# Side-chain replacements in a nanobody designed against a rattlesnake integrase-like protein

Target, Gypsy retrotransposon integrase-like protein 1 from Crotalus adamanteus (possibly a single domain): MPPYGQNEAKAVSRSVATNLENELKTALLDDPWLQDNPGLLTKQDGLAWHGSKLYVPQTLRSQIFHRCHDAKQAGHFGFLKTLHLARRQSWWPRMRTDIEMYMK

Starting nanobody (VHH): EVQLVESGGGVVQPGGSLRLSCVASRIDISENLIAWYRQTPGNQRDWLATINSLDGTNYADSVKGRFTVSRDNAKNTVYLQMNSLRPEDTALYYCRDHDYGYWGQGTLVTVSS

Predicted starting complex, target first:
Amino acid sequence: MPPYGQNEAKAVSRSVATNLENELKTALLDDPWLQDNPGLLTKQDGLAWHGSKLYVPQTLRSQIFHRCHDAKQAGHFGFLKTLHLARRQSWWPRMRTDIEMYMK
Amino acid sequence: EVQLVESGGGVVQPGGSLRLSCVASRIDISENLIAWYRQTPGNQRDWLATINSLDGTNYADSVKGRFTVSRDNAKNTVYLQMNSLRPEDTALYYCRDHDYGYWGQGTLVTVSS
Repeated sequence: MPPYGQNEAKAVSRSVATNLENELKTALLDDPWLQDNPGLLTKQDGLAWHGSKLYVPQTLRSQIFHRCHDAKQAGHFGFLKTLHLARRQSWWPRMRTDIEMYMK
Repeated sequence: EVQLVESGGGVVQPGGSLRLSCVASRIDISENLIAWYRQTPGNQRDWLATINSLDGTNYADSVKGRFTVSRDNAKNTVYLQMNSLRPEDTALYYCRDHDYGYWGQGTLVTVSS
């Protein structure tokens, strides 16, 4: 059982999540979709939410798919599980359509 | 083919109530961001209400306190309960699934004496 590998992966995940959050707050200041759709999402502390799912502006959506690609190297089931978890934690308009096109 | 189908529209007197339904086929909308809109001729569709993945809701000021959105995941359906209806609520009502981007074809509500 490699406890050091687990701890290192956890620390890396937290750092990436913190950096993404800061990038999200910056990108949201001028996000056209939020400006065009007031009231669809809940705004809190500089972020936008669909329930418990974090809104991801278009400029940052590729980072989500890159995280899914990196998990794909752990195996097909690892990729599908990571994609499912990303969908539970984040959201954007037409995300289900985008995910289905990506998986083709 | 994926479809959202609105129903429950009709003619009602001022002060009356109607419940609209939005039923999805070929997609599961149980955790999706679903919103209701309405449109009068010559105008853009106006947002009315939203229900999110945790069944949290938000409403436009024009309908707050009169309209309630809810969801029944066993039936893959979202509802709009409309109370205290006014003549200005006369419109074509649409639902939209924002996770996929699909619109329904609309259901007509007419409020007149």

Residues are numbered sequentially along each chain, not by an antibody scheme. All structures here are computed, and the effects on binding are estimates that have not been tested by experiment.

## The binding site

The nanobody reaches across several segments of the target. Binder L33, in CDR1, lies between target H50 and W91, while N52, S53 and L54 of CDR2 follow the target chain from H50 to S52. Framework W47 and CDR2 residue N58 meet the target loop containing G39 and L40. In CDR3, H98, D99 and Y100 run past target W91 and R94 to the helix bearing M95, R96, T97 and E100.

## Contacts around target H50 and W91

Together, N52D and S53P in CDR2 are predicted to weaken binding to the target. D52 keeps the contact with target G51 but not H50. P53 touches H50 without the hydrogen bonds that serine makes to it, and CDR3 loses its backbone bonds to target R94, M95 and R96. Proline has neither a hydroxyl nor a backbone NH, which may contribute, although this design does not separate the two replacements. The starting sequence is retained.

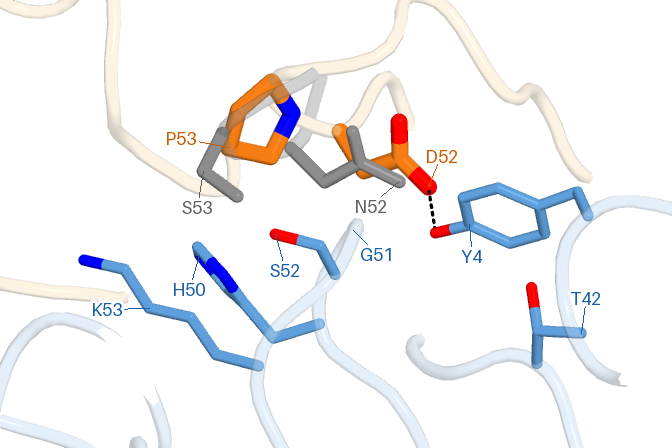
N52D and S53P near target H50, G51 and S52, with old side chains in gray, new ones in orange and target residues in blue. Only one of the repeated predictions is pictured each time, with dashes for its possible hydrogen bonds; the text goes by what most predictions agree on, which may be fewer bonds.

The binder with D99N in CDR3 is predicted to fall far short of the best design so far. D99 hydrogen-bonds to target W91, rests against W91 and R96, and pairs its backbone with M95 and R96. The variant cannot be placed reliably on the target. Asparagine is almost the same size but neutral, so the carboxylate may matter beside this arginine-rich segment.

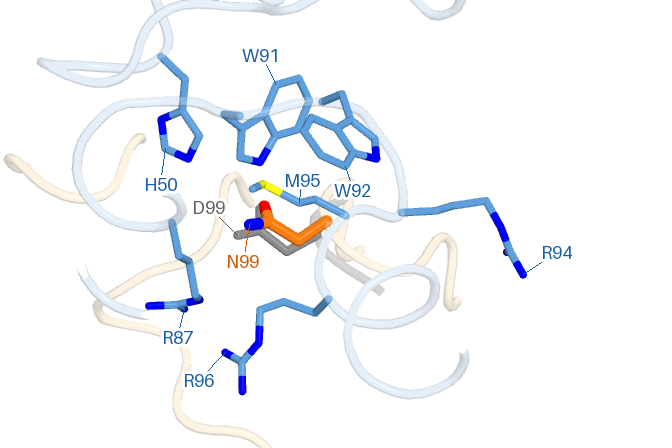
D99N laid onto the earlier design's pose, with target W91, R94, M95 and R96.

For the variant with L33S in CDR1 and H98L in CDR3, modeled binding deteriorates sharply. Both original side chains lie against target W91, with L33 also touching H50 and H98 touching L40. No dependable binding mode emerges. Serine removes nonpolar bulk and leucine removes a flat ring, and either could loosen the fit around W91.

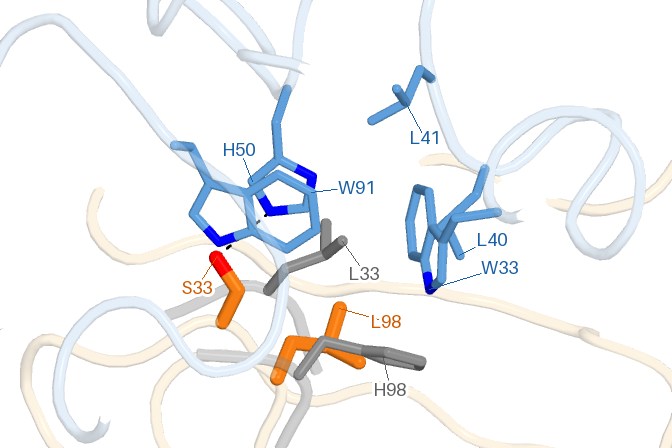
L33S and H98L with target W33, L40, L41, H50 and W91.

N32S in CDR1 is predicted to weaken binding. N32 only grazes target H50 and R96, yet the position of the variant becomes uncertain. Such faint contacts do not explain the result.

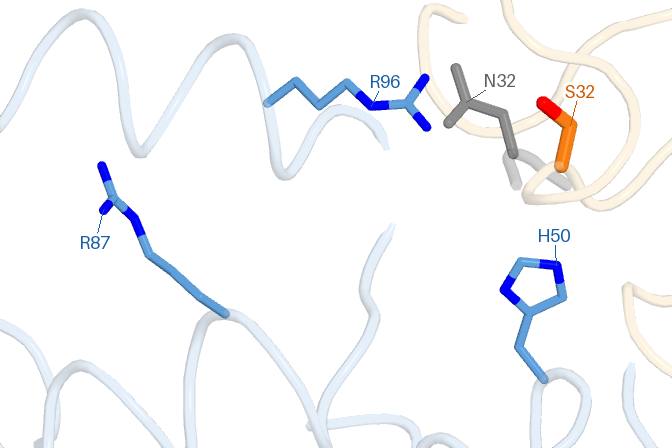
N32S near target H50, R87 and R96.

## Target L40 and the surrounding binder loops

The binder with T50V in CDR2 is predicted to outbind the best design so far. T50 makes only marginal contact with target G39 and L40, whereas V50 settles against L40. Valine keeps the branched shape of threonine but has a methyl in place of the hydroxyl, which plausibly suits a leucine neighbor. The gain comes even though binder Y100 loses its contact and hydrogen bond with target E100. V50 is carried forward.

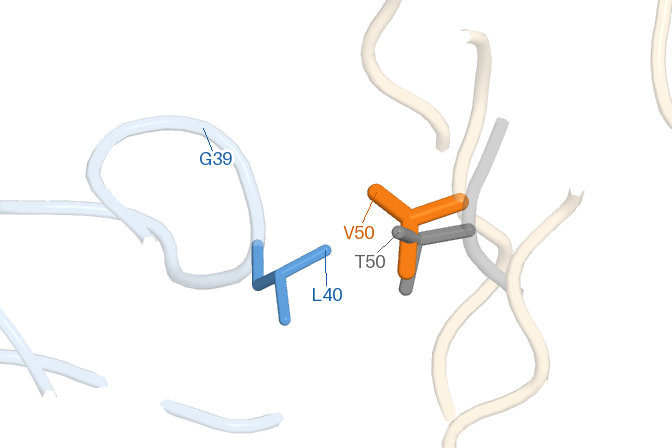
T50V beside target G39 and L40.

For the CDR1 variant with E31D and L33Q, predicted binding deteriorates greatly. E31 just brushes target H50, while L33 contacts H50 and W91 and makes a backbone hydrogen bond to H50. The model gives no trustworthy arrangement for the variant. A polar amide may be a poor substitute for leucine between these rings, but the shorter acid at position 31 could also contribute.

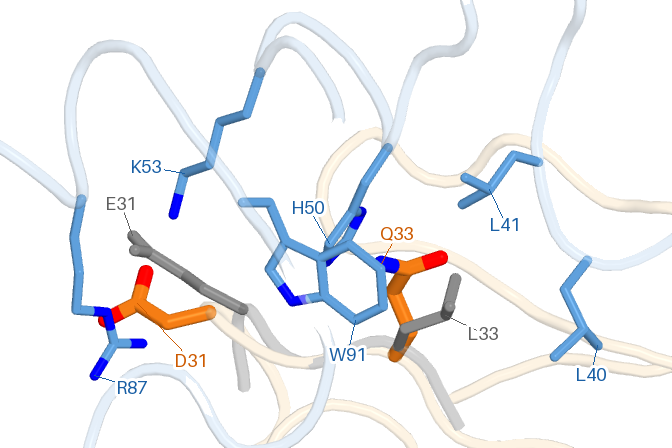
E31D and L33Q laid onto the earlier design's pose, with target L41, H50, K53 and W91.

N32Y is predicted to weaken binding severely, and the complex is left unresolved. Here N32 has only a glancing contact with target H50. Since both a smaller and a larger side chain fare worse, asparagine may help shape CDR1, a role that its target contacts would not reveal.

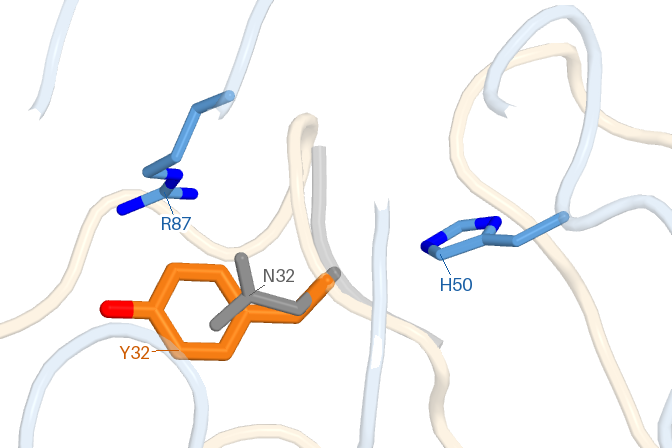
N32Y laid onto the earlier design's pose, near target H50 and R87.

The binder with L33I and Y100W is predicted to underperform the best design so far by a wide margin. At this stage binder Y100 leans on target R96 and makes a backbone hydrogen bond to R94, while L33 still sits between H50 and W91. The variant has no well-defined placement. Both replacements keep the general chemistry, so the difficulty may be one of shape, from the earlier branch of isoleucine or the larger ring system of tryptophan.

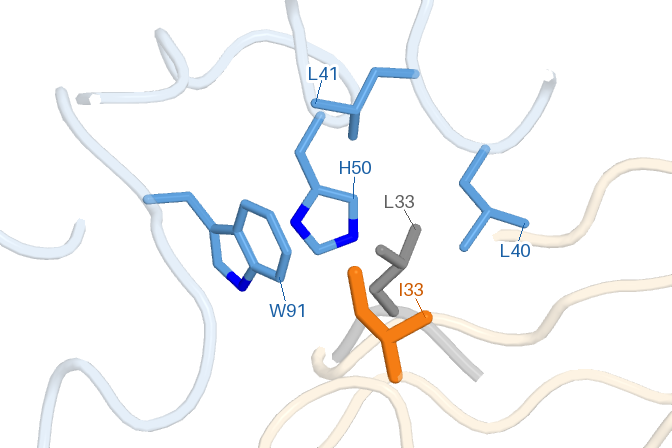
L33I with target L40, L41, H50 and W91.

For the CDR3 variant with D99I and Y100D, computed binding deteriorates steeply, and its contacts cannot be assigned with confidence. Isoleucine cannot reproduce the side-chain hydrogen bond from D99 to target W91, and aspartate lacks the ring that Y100 lays against target R96. An acid one position further along apparently does not make up for these losses.

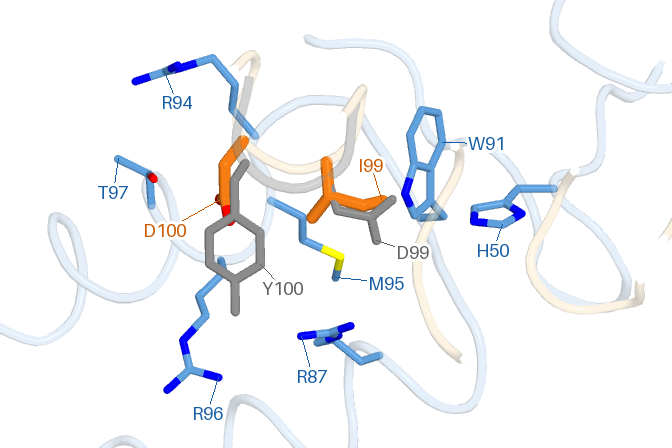
D99I and Y100D laid onto the earlier design's pose, with target W91, R94, M95, R96 and T97.

Combining L33I with N52R is predicted to weaken binding greatly. The original residues both touch target H50, one from CDR1 and the other from CDR2, and the variant finds no convincing fit. A long, positively charged arginine may crowd this spot. However, L33I also appears in an earlier unfavorable pair, and neither replacement is tested alone.

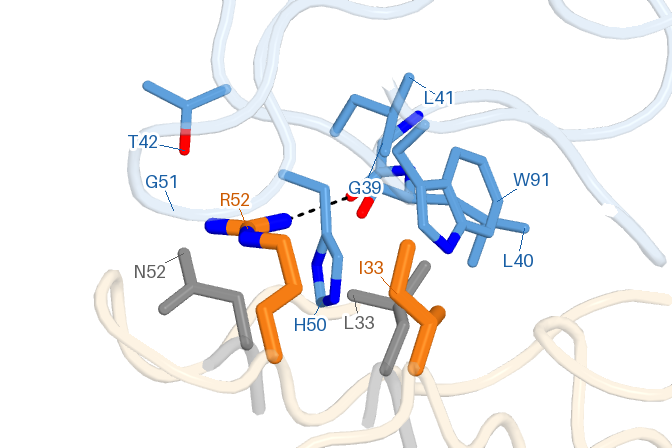
L33I and N52R with target L40, T42, H50, G51 and W91.

## CDR2 between target G39 and G51

The binder with N58Y is predicted to underperform the best design so far. N58 hydrogen-bonds to the backbone of target G39, whereas Y58 rests against target T42. Hydrogen bonds appear elsewhere, from binder S53 to the target H50 backbone and from binder Y100 to target E100, without offsetting the change. This suggests that the short amide is more useful here than added aromatic surface.

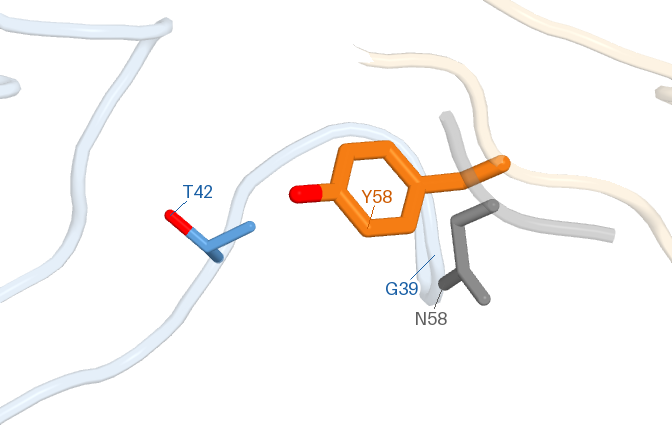
N58Y near target G39 and T42.

For the variant with L33W and V50L, expected binding deteriorates sharply. L33 already fits against target H50 and W91, and V50 against target L40. Both replacements add bulk at these occupied spots, and no credible complex results. Crowding is a reasonable inference, though it cannot be traced to one position.

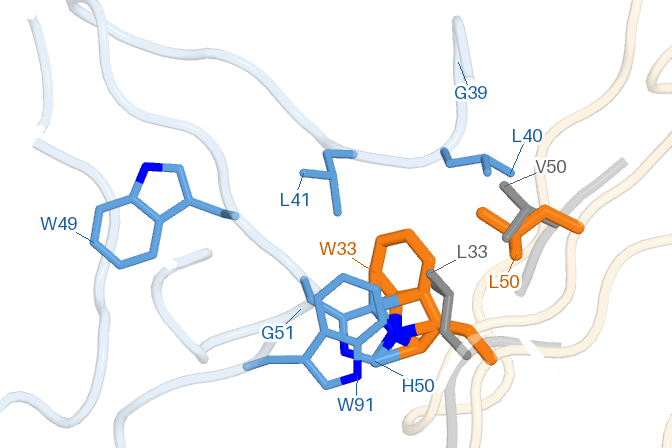
L33W and V50L with target L40, L41, W49, H50 and W91.

V50E with Y100S is predicted to weaken binding greatly and leaves the nanobody's orientation in doubt. Glutamate would bring a charge up to nonpolar target L40, and serine would remove the ring that covers target R96. Either change could account for the result.

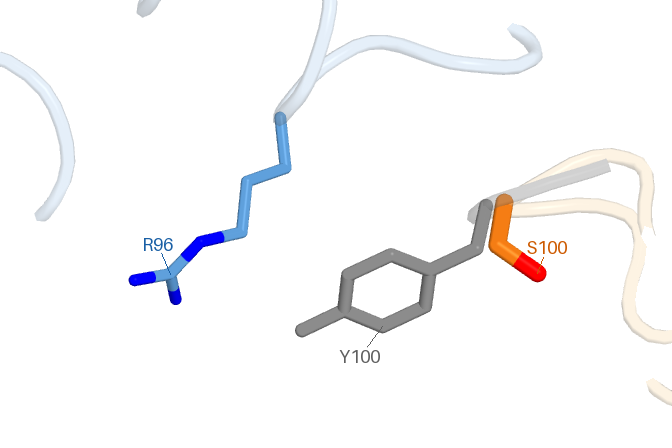
Y100S laid onto the earlier design's pose, beside target R96.

The binder with N52L is predicted to lag far behind the best design so far. N52 lies against target H50, and the leucine variant has no reliable placement. Leucine is somewhat bulkier and cannot hydrogen-bond through its side chain, which suggests that this position prefers a compact polar group.

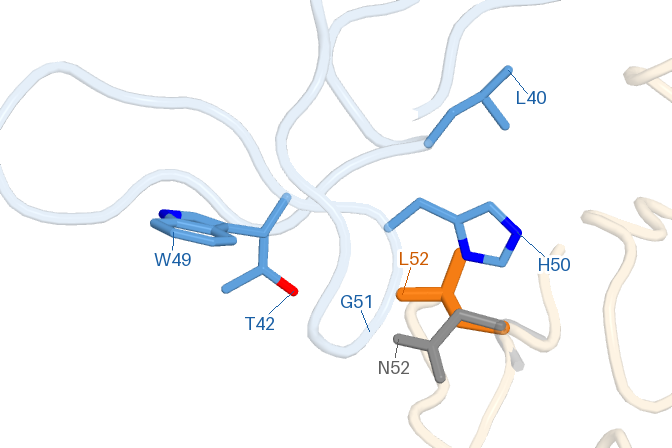
N52L laid onto the earlier design's pose, with target T42, W49, H50 and G51.

For the N52D variant, predicted binding improves. D52 keeps the contact with target H50, adds one with G51 and hydrogen-bonds to the G51 backbone. Its carboxylate probably offers a well-placed acceptor with little change in size. Binder L33 also reaches target L41, and binder Y100 regains its contact and hydrogen bond with target E100. The result points to S53P as the likely liability in the first design, although that design lacked V50. D52 is carried forward with V50.

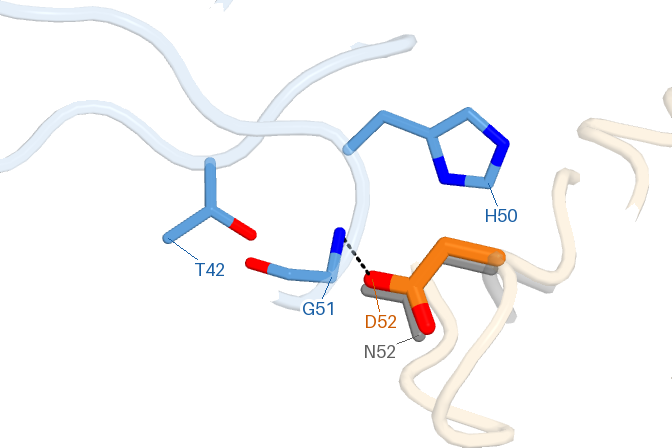
N52D beside target T42, H50 and G51.

## CDR3 and the edges of the site

D99E is predicted to weaken binding greatly. E99 still hydrogen-bonds to target W91, but it loses the close packing with W91 and R96, and its backbone pairs with R94 instead of M95 and R96. Binder H98 gains a contact with target W33 while losing W91 and its backbone bond to R94, and binder L33 loses its backbone bond to target H50. The extra methylene seems to displace CDR3. Taken with D99N, this implies that both charge and length matter.

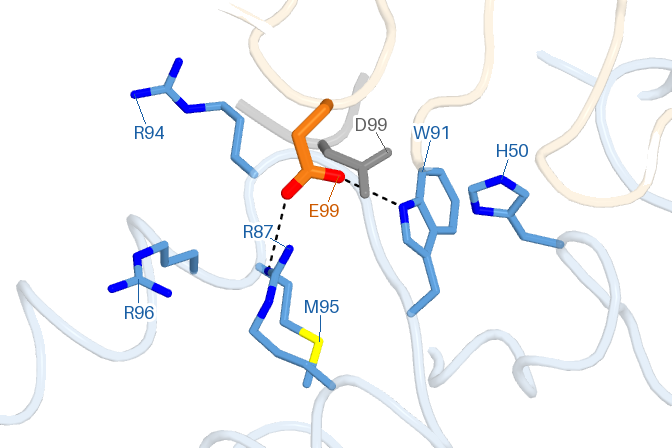
D99E with target W91, R94, M95 and R96.

The binder with N58D in CDR2 and G101T in CDR3 is predicted to underperform the best design so far by a large margin, with no secure binding mode. Aspartate lacks the amide donor through which N58 probably bonds to the target G39 backbone. G101 is only in slight contact with target R94, but threonine could restrict the CDR3 backbone. The two effects remain unseparated.

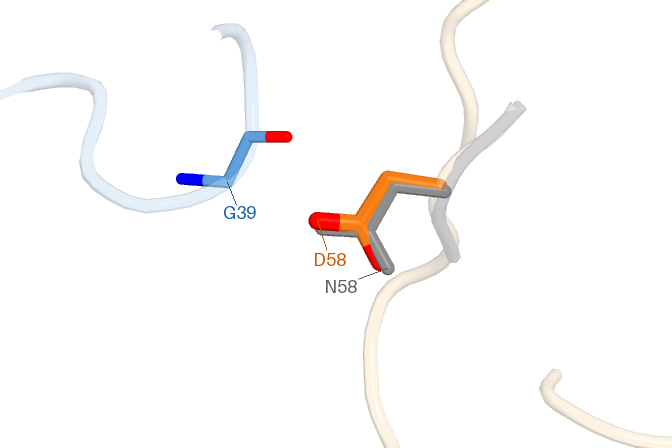
N58D laid onto the earlier design's pose, beside target G39.

For the variant with E31G in CDR1 and H98W in CDR3, modeled binding improves. E31 only skims target H50 and K53, whereas G31 makes a backbone hydrogen bond to H50, perhaps because glycine lets the loop adjust. W98 keeps the histidine's contacts with target L40 and W91 and its backbone bond to R94, and it extends to target W33, N37 and P93. The indole appears to fill a largely nonpolar recess, but the gain belongs to the pair. Both replacements are carried forward.

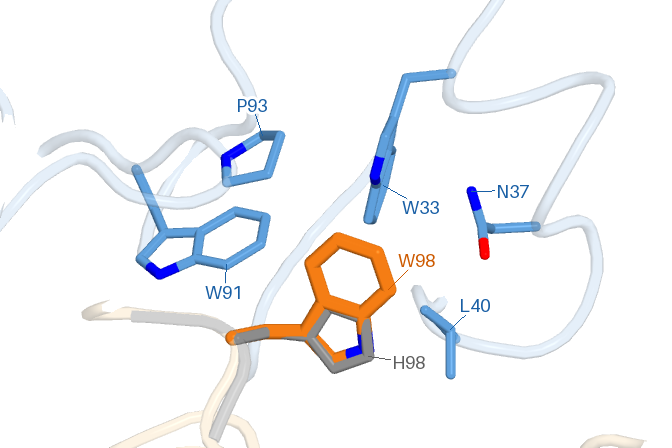
H98W with target W33, N37, L40, W91 and P93.

D99T with G101A is predicted to weaken binding severely, and the model cannot settle on a complex. Threonine removes the carboxylate that bonds to target W91, within the stretch of backbone that pairs with M95 and R96. Alanine adds a methyl near target R94. The earlier results at position 99 make D99T a plausible cause, without clearing G101A.

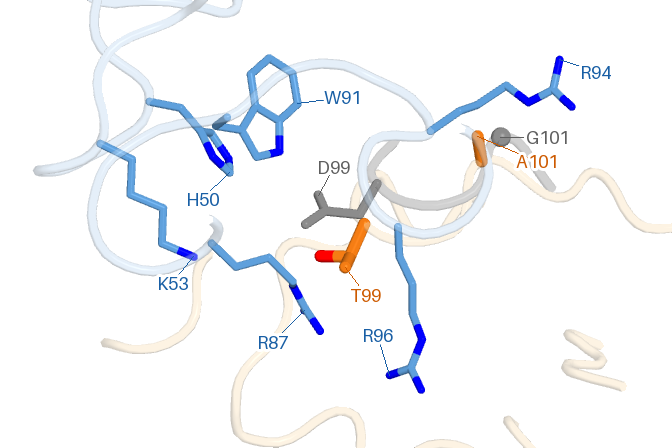
D99T and G101A with target R87, W91, R94 and R96.

## The resulting interface

The best design overall carries E31G, T50V, N52D and H98W. It is predicted to bind far better than the starting nanobody, although its modeled interface is only moderately confident.

Final nanobody: EVQLVESGGGVVQPGGSLRLSCVASRIDISGNLIAWYRQTPGNQRDWLAVIDSLDGTNYADSVKGRFTVSRDNAKNTVYLQMNSLRPEDTALYYCRDWDYGYWGQGTLVTVSS

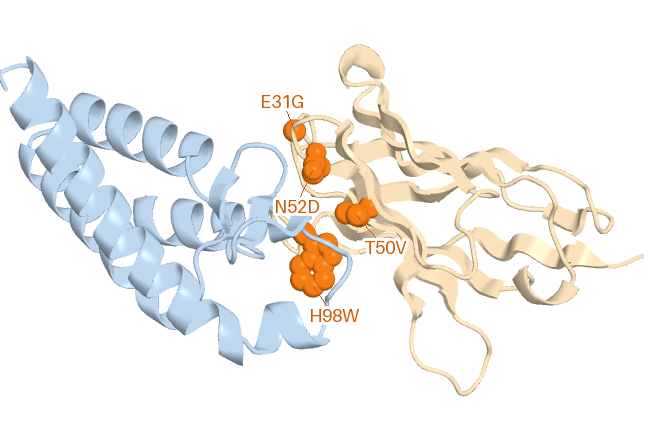
The final complex, with the target in pale blue, the binder in pale orange and the side chains that differ from the start as orange spheres.

The predictions favor nonpolar side chains of the right size around target L40 and W91: valine at binder position 50, leucine at 33 and tryptophan at 98, the last tested only together with glycine at 31. Along the target backbone they favor short polar groups, with D52 bonding to G51, S53 to H50 and N58 to G39. In CDR3 they favor D99, which bonds to target W91 and pairs its backbone with the start of the helix, followed by Y100 against target R96 and E100.

The clearest changes to avoid in these models are a neutral or longer residue at binder position 99, leucine at 52, tyrosine at 58, and either serine or tyrosine at 32. Replacements of L33, Y100 and G101 are unfavorable whenever tried, but always in pairs, so the case for keeping them is less direct. One possible strain remains untested: binder R96 lies close to target R94, and both are positively charged.